User: A phenylalanine on one of the target's strands sits amid the binding site. The target is a transcriptional regulator from Actinomycetes, possibly just one domain: MNTTLTARCARSEGWWAVEVPEVPGLFTQARRLDQVPEAVVDAASLLTGRSRAELEGAVVQVLEES

The starting design is an 82-residue minibinder: NEEEDKEILEEARFILKIQEKYVKRFLKDRLKGGDKKKYLLAFKHYIRQIREMKEEVSEEVAKELEEIEKRLEKLVEEVKSQ

In silico complex, binder last:
């Protein structure tokens, strides 16, 4: 997959709430921003049915929104 | 162990809190003709996460996660009724 995934991250209650609009239903969370790409790939794999290997080529752009 | 169980429970509590926030956003979006399907997909995956967490913790913590799961399910039903 050579798709860009946009991880919109908002800080809340000691967590980052992560939304990825390119994948409907992709809402996830992470403790630290550096964990966000892995959390996104994991959630995207479950939602799309693609393997992690297929998704490892995806570019995850991390956007801090608050 | 207790530290891992505590972290899992804190994540589950955050999931409940953020799903409540997303329900409020859905209700605002719905008044403007917003998409119901993306919210239901997201909530289904949150409930799945809670169910997996229940398998990884002590029975006592699993009971707390079950209470969170029930509250998440009620929120899903509210969304479905809209």
């Amino acid at each position: 997959m050579n798709t860009t995934l946009t991880a919109r991250c908002a800080r809340s209650e000691g967590w980052w709430a992560v939304e990825v609009p390119e994948v409907p239903g992709l809402f996830t969370q992470a403790r630290r921003l550096d964990q966000v790409p892995e959390a996104v790939v994991d959630a995207a794999s479950l939602l799309t049915g693609r393997s992690r290997a297929e998704l490892e080529g995806a570019v995850v752009q991390v956007l801090e929104e608050s | 162990n207790e530290e891992e169980d505590k972290e899992i429970l804190e994540e589950a509590r955050f999931i409940l809190k953020i799903q409540e926030k997303y329900v409020k956003r859905f209700l605002k979006d719905r008044l403007k003709g917003g998409d119901k399907k993306k919210y239901l997909l997201a909530f289904k995956h949150y409930i799945r996460q809670i169910r997996e967490m229940k398998e990884e913790v002590s029975e006592e913590v699993a009971k707390e996660l079950e209470e969170i799961e029930k509250r998440l399910e009620k929120l899903v039903e509210e969304v479905k009724s809209q």

How should I read the outcomes?

Advisor: Structures and binding verdicts alike are computed, with no experiment behind them. Each step makes one replacement in the binder and is compared with the parent, the best design so far.

User: Binder F14, in helix 1, rests against target S12, E13, W15, A17 and Q29. What happens to binding if I introduce F14→I?

Advisor: Predicted binding decreases sharply, and no reliable pose emerges. A flat ring probably covers this broad patch in a way that branched isoleucine cannot.

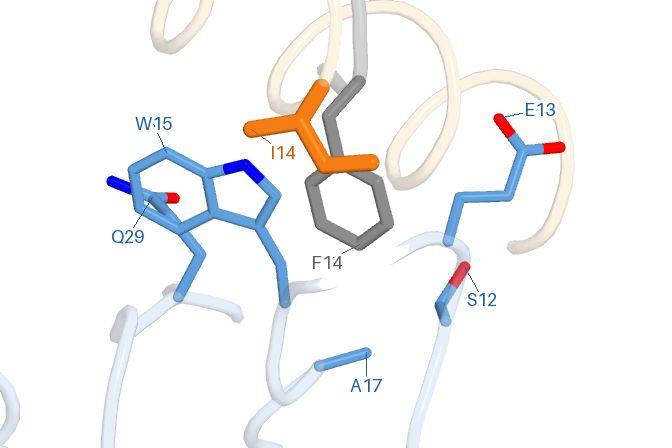
F14→I near target S12, E13, W15, A17 and Q29, with the old side chain gray, the new one orange and target residues blue. These views use one predicted model apiece and draw its polar contacts as dashes; the text goes by what most predictions agree on, which may be fewer bonds.

User: R25, in helix 1, forms a salt bridge with target E19. Which direction does binding move with R25→V?

Advisor: Steeply downward in the prediction, leaving the placement uncertain. Valine has neither the charge nor the reach to pair with that glutamate, which likely matters.

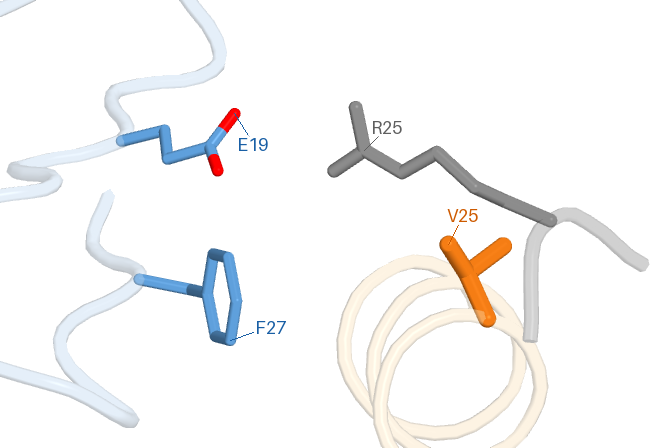
R25→V beside target E19 and F27.

User: Y22, in helix 1, lies against target E19 and F27. Does Y22→L give the target a stronger partner?

Advisor: No, a roughly equivalent one is predicted, so the parent stays. Leucine loses E19 but keeps F27, while a few contacts shift elsewhere. Nonpolar contact with that ring seems to be enough.

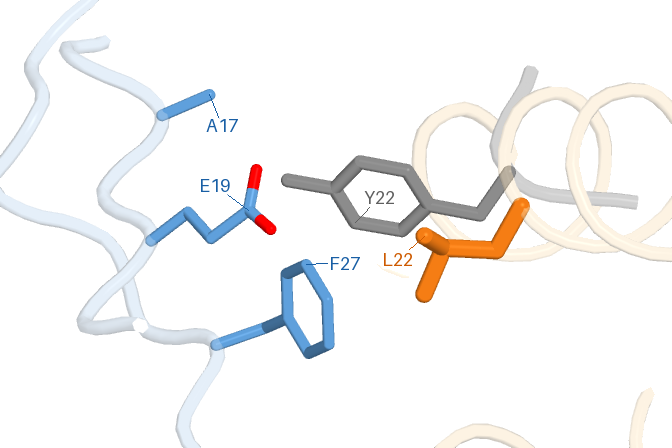
Y22→L with target A17, E19 and F27.

User: H45, in helix 2, touches the target's helical L46 and L47. Rate H45→Y.

Advisor: Most likely very harmful to predicted binding, with no convincing complex. The longer tyrosine may not fit against those leucines.

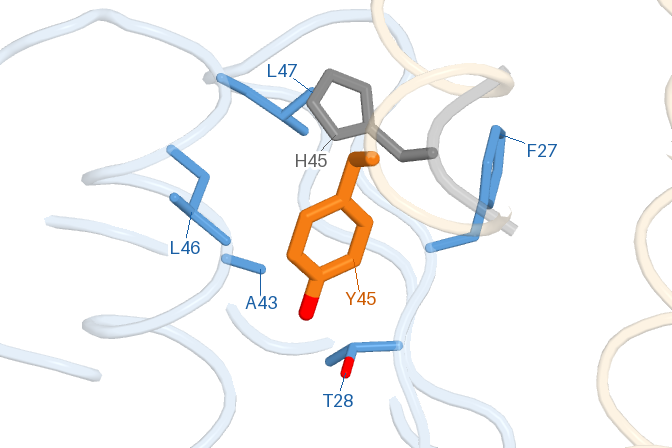
H45→Y among target F27, T28, A43, L46 and L47.

User: Back to Y22, on target E19 and F27. What happens with Y22→Q?

Advisor: Modelled binding falls a long way, and the pose becomes unreliable. Since leucine is tolerated, the likely trouble is offering a polar amide where F27 favors a hydrophobic neighbor.

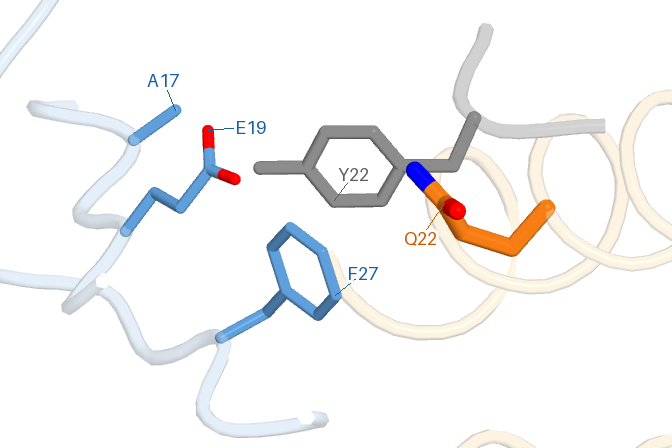
Y22→Q with target A17, E19 and F27.

User: E11, in helix 1, leans on target W15 and Q29 and hydrogen-bonds to the latter. Which way does E11→F move binding?

Advisor: Far downward, by prediction, with no trustworthy arrangement. Phenylalanine cannot make that hydrogen bond, and its bulk may crowd the site.

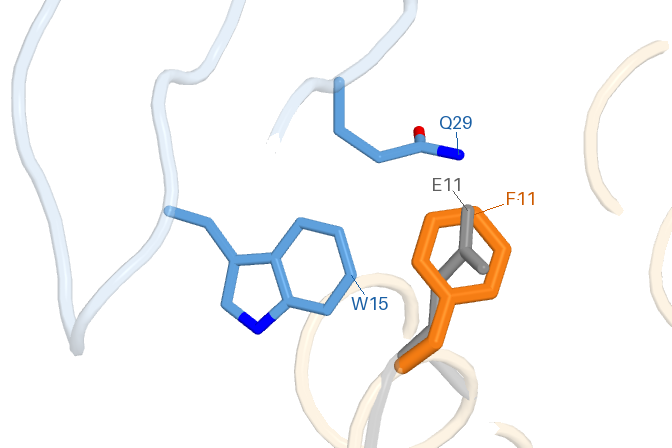
E11→F near target W15 and Q29, with the variant laid onto the earlier design's pose.

User: Y46, in helix 2, sits against target F27. Does Y46→Q make a stronger partner?

Advisor: Yes, a stronger one is predicted, and it becomes the parent. Glutamine hydrogen-bonds to the backbone of F27, and binder H45 gains target A43. Three contacts go: binder F14, Y39 and Q49 with target E13, F27 and Q29, respectively. A slimmer, polar side chain may suit the exposed strand backbone and let the helix settle.

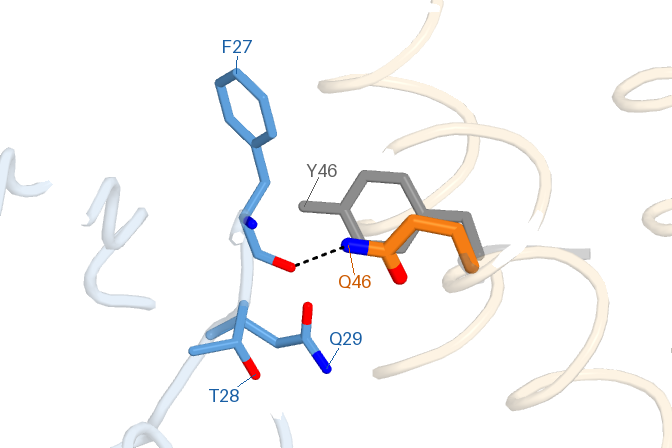
Y46→Q beside target F27, T28 and Q29.

User: E10, in helix 1, has a salt bridge to R31 in a target loop. Rate E10→S.

Advisor: Probably neutral for predicted binding, so it is not carried forward. Serine hydrogen-bonds to target W15 and R31, which may make up for the lost charge pair.

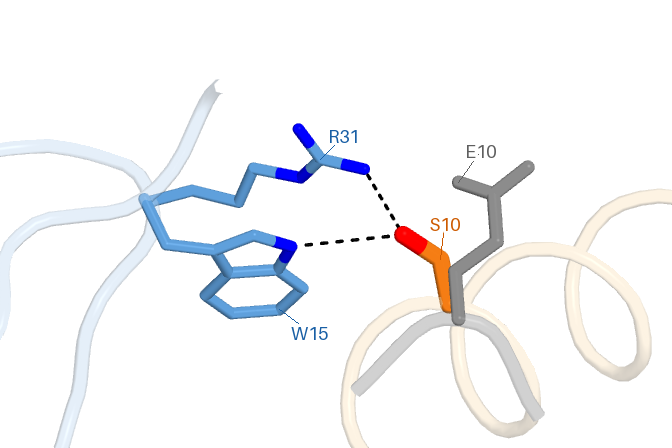
E10→S with target W15 and R31.

User: And if that same E10, paired with target R31, takes the replacement E10→L?

Advisor: Computed binding decreases. Leucine only grazes target W15. Unlike glutamate or serine, it offers R31 no polar partner, which probably explains the difference.

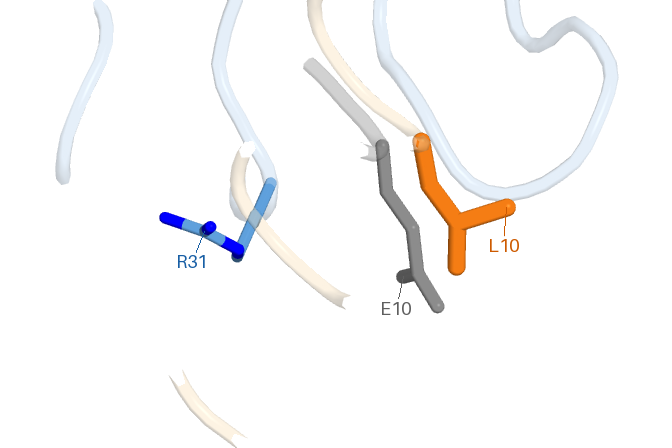
E10→L near target R31.

User: E7, a helical turn earlier, also forms a salt bridge with target R31. Where does E7→R take binding?

Advisor: Downward, the prediction says. The new arginine finds no lasting contact, plausibly because like charges now face each other. Elsewhere, binder Y39 regains target F27, while binder F14 loses target A17.

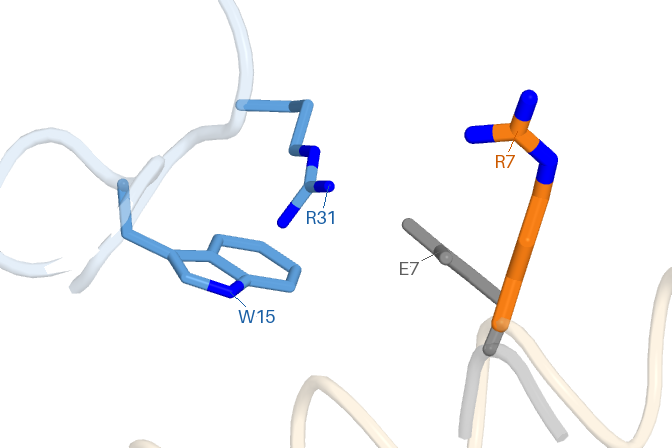
E7→R near target W15 and R31.

User: In this parent, E11 still touches target W15 and hydrogen-bonds to Q29. Does E11→F give a stronger partner here?

Advisor: No, a far weaker one is predicted, again without a dependable pose. The same result in two backgrounds suggests a local need for a slimmer, polar side chain.

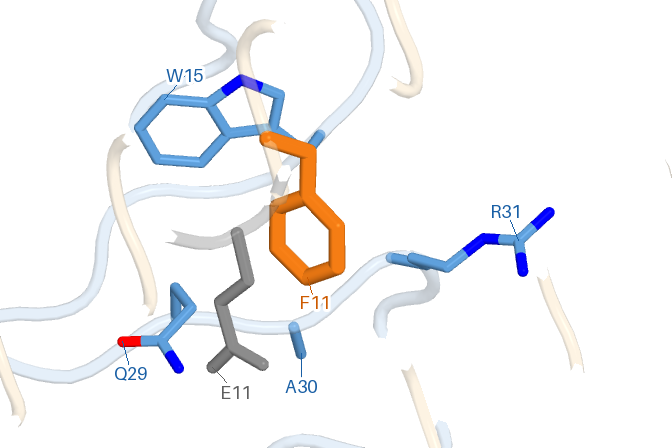
E11→F among target W15, Q29, A30 and R31.

User: R25 still pairs with target E19. Rate R25→S.

Advisor: Harmful to modelled binding, most likely. Serine makes no consistent contact with the target. Both short, uncharged replacements fare poorly, which points to the salt bridge itself.

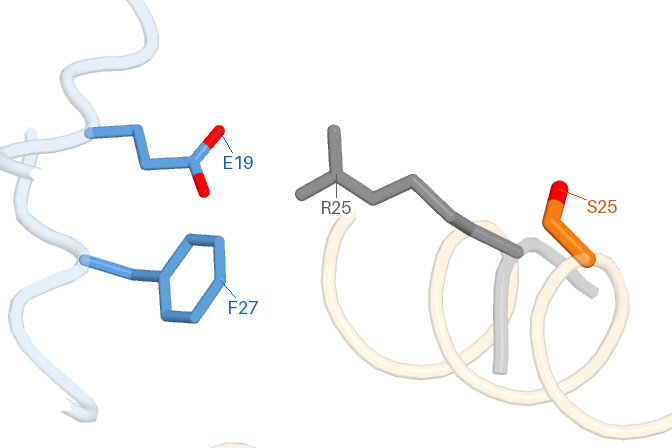
R25→S beside target E19 and F27.

User: K38, in helix 2, now only brushes target G25. What happens if I introduce K38→Q?

Advisor: Predicted binding drops heavily. Glutamine brushes G25 just as lightly, so the contacts do not explain the loss.

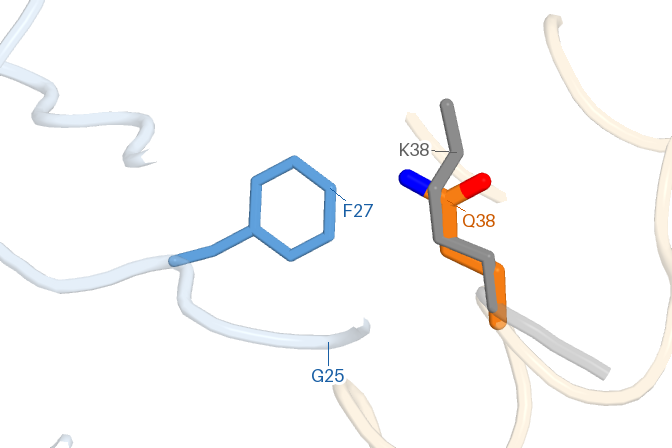
K38→Q near target G25 and F27.

User: I18, in helix 1, rests on A17 in a target strand. Which direction does binding move with I18→L?

Advisor: Upward in the prediction, making this the new parent, with Q46 retained. Leucine still rests on A17; binder Y39 recovers target F27, and binder F14 loses A17. Leucine branches farther from the backbone and favors helices, so it may seat more comfortably, though the contacts leave the cause open.

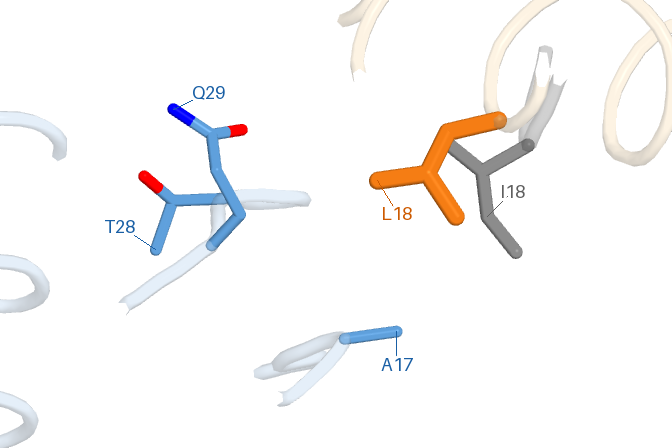
I18→L with target A17, T28 and Q29.

User: A42, in helix 2, nestles against target G25 and F27. Does A42→S make a stronger partner?

Advisor: No, a weaker one is expected. Serine keeps both contacts, and hydrogen bonds even appear: binder Q46 to target Q29 and the F27 backbone, a bond this parent lacks, and binder Q49 to Q29. Burying a hydroxyl in this snug spot may cost more than they return.

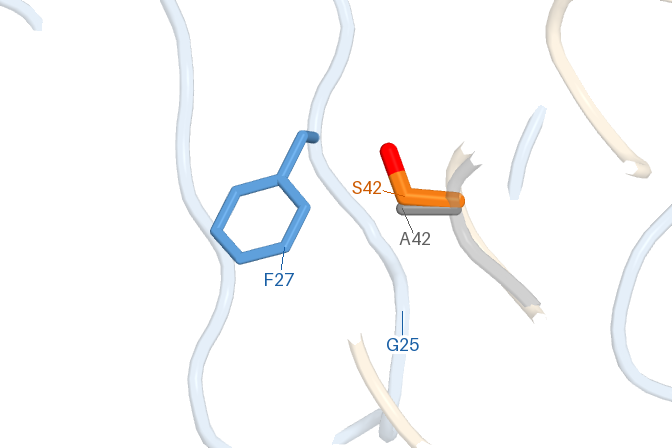
A42→S against target G25 and F27.

User: K38 has just its faint contact with target G25. Rate K38→N.

Advisor: Very harmful to predicted binding, most likely. Asparagine hydrogen-bonds to the backbone of target P24. Binder F14 and Y22 regain target A17 and E19, but binder E11, Y39 and L41 lose packing on target Q29, F27 and P24, respectively. Both amides remove lysine's positive charge, which might matter against this acidic target, though no salt bridge supports that idea.

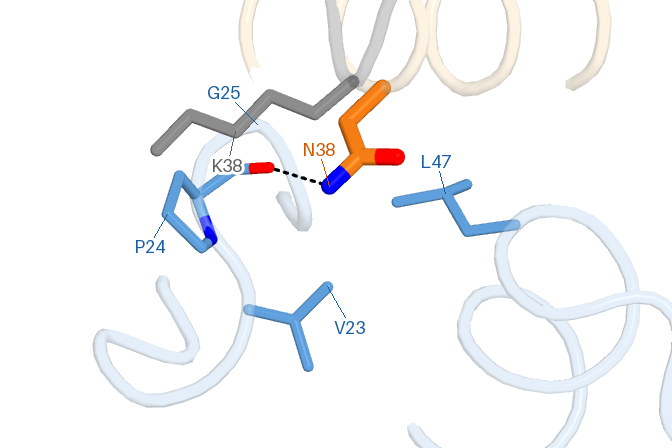
K38→N near target V23, P24, G25 and L47, with the old binder laid onto the new pose.

User: Which design comes out best, and what does this target want?

Advisor: The best carries I18→L/Y46→Q. It is predicted to bind far better than the start, with a confidently modelled interface: NEEEDKEILEEARFILKLQEKYVKRFLKDRLKGGDKKKYLLAFKHQIRQIREMKEEVSEEVAKELEEIEKRLEKLVEEVKSQ

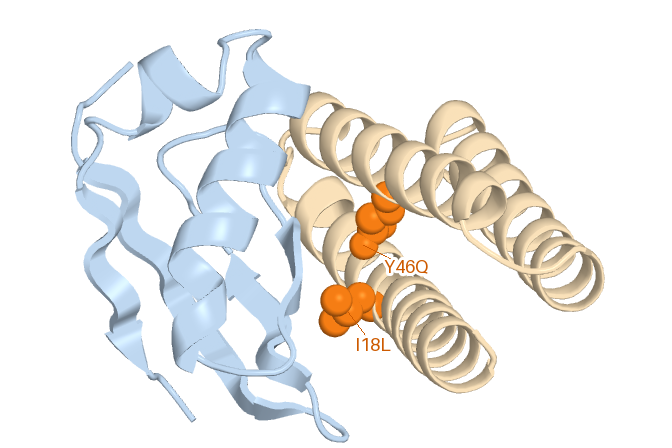
The whole final complex, with the target pale blue, the binder pale orange and the side chains that differ from the start as orange spheres.

On helix 1, the predictions favor aromatic F14 over target S12, W15 and Q29, leucine at 18 on target A17, and tyrosine or leucine at 22 against target F27. Polar partners flank these: binder E11 for target Q29, R25 for target E19, and E7 and E10 for target R31, with serine acceptable at 10.

On helix 2, they favor small, nonpolar A42 against target G25 and F27, and H45 against target A43, L46 and L47. Binder K38 is worth keeping, and glutamine is preferred to tyrosine at 46, although neither position shows a steady contact in the final model.

They disfavor isoleucine at 14, bulky rings at 11 or 45, polar replacements at 22 or 42, leucine at 10, and losing the native charge at 7, 25 or 38.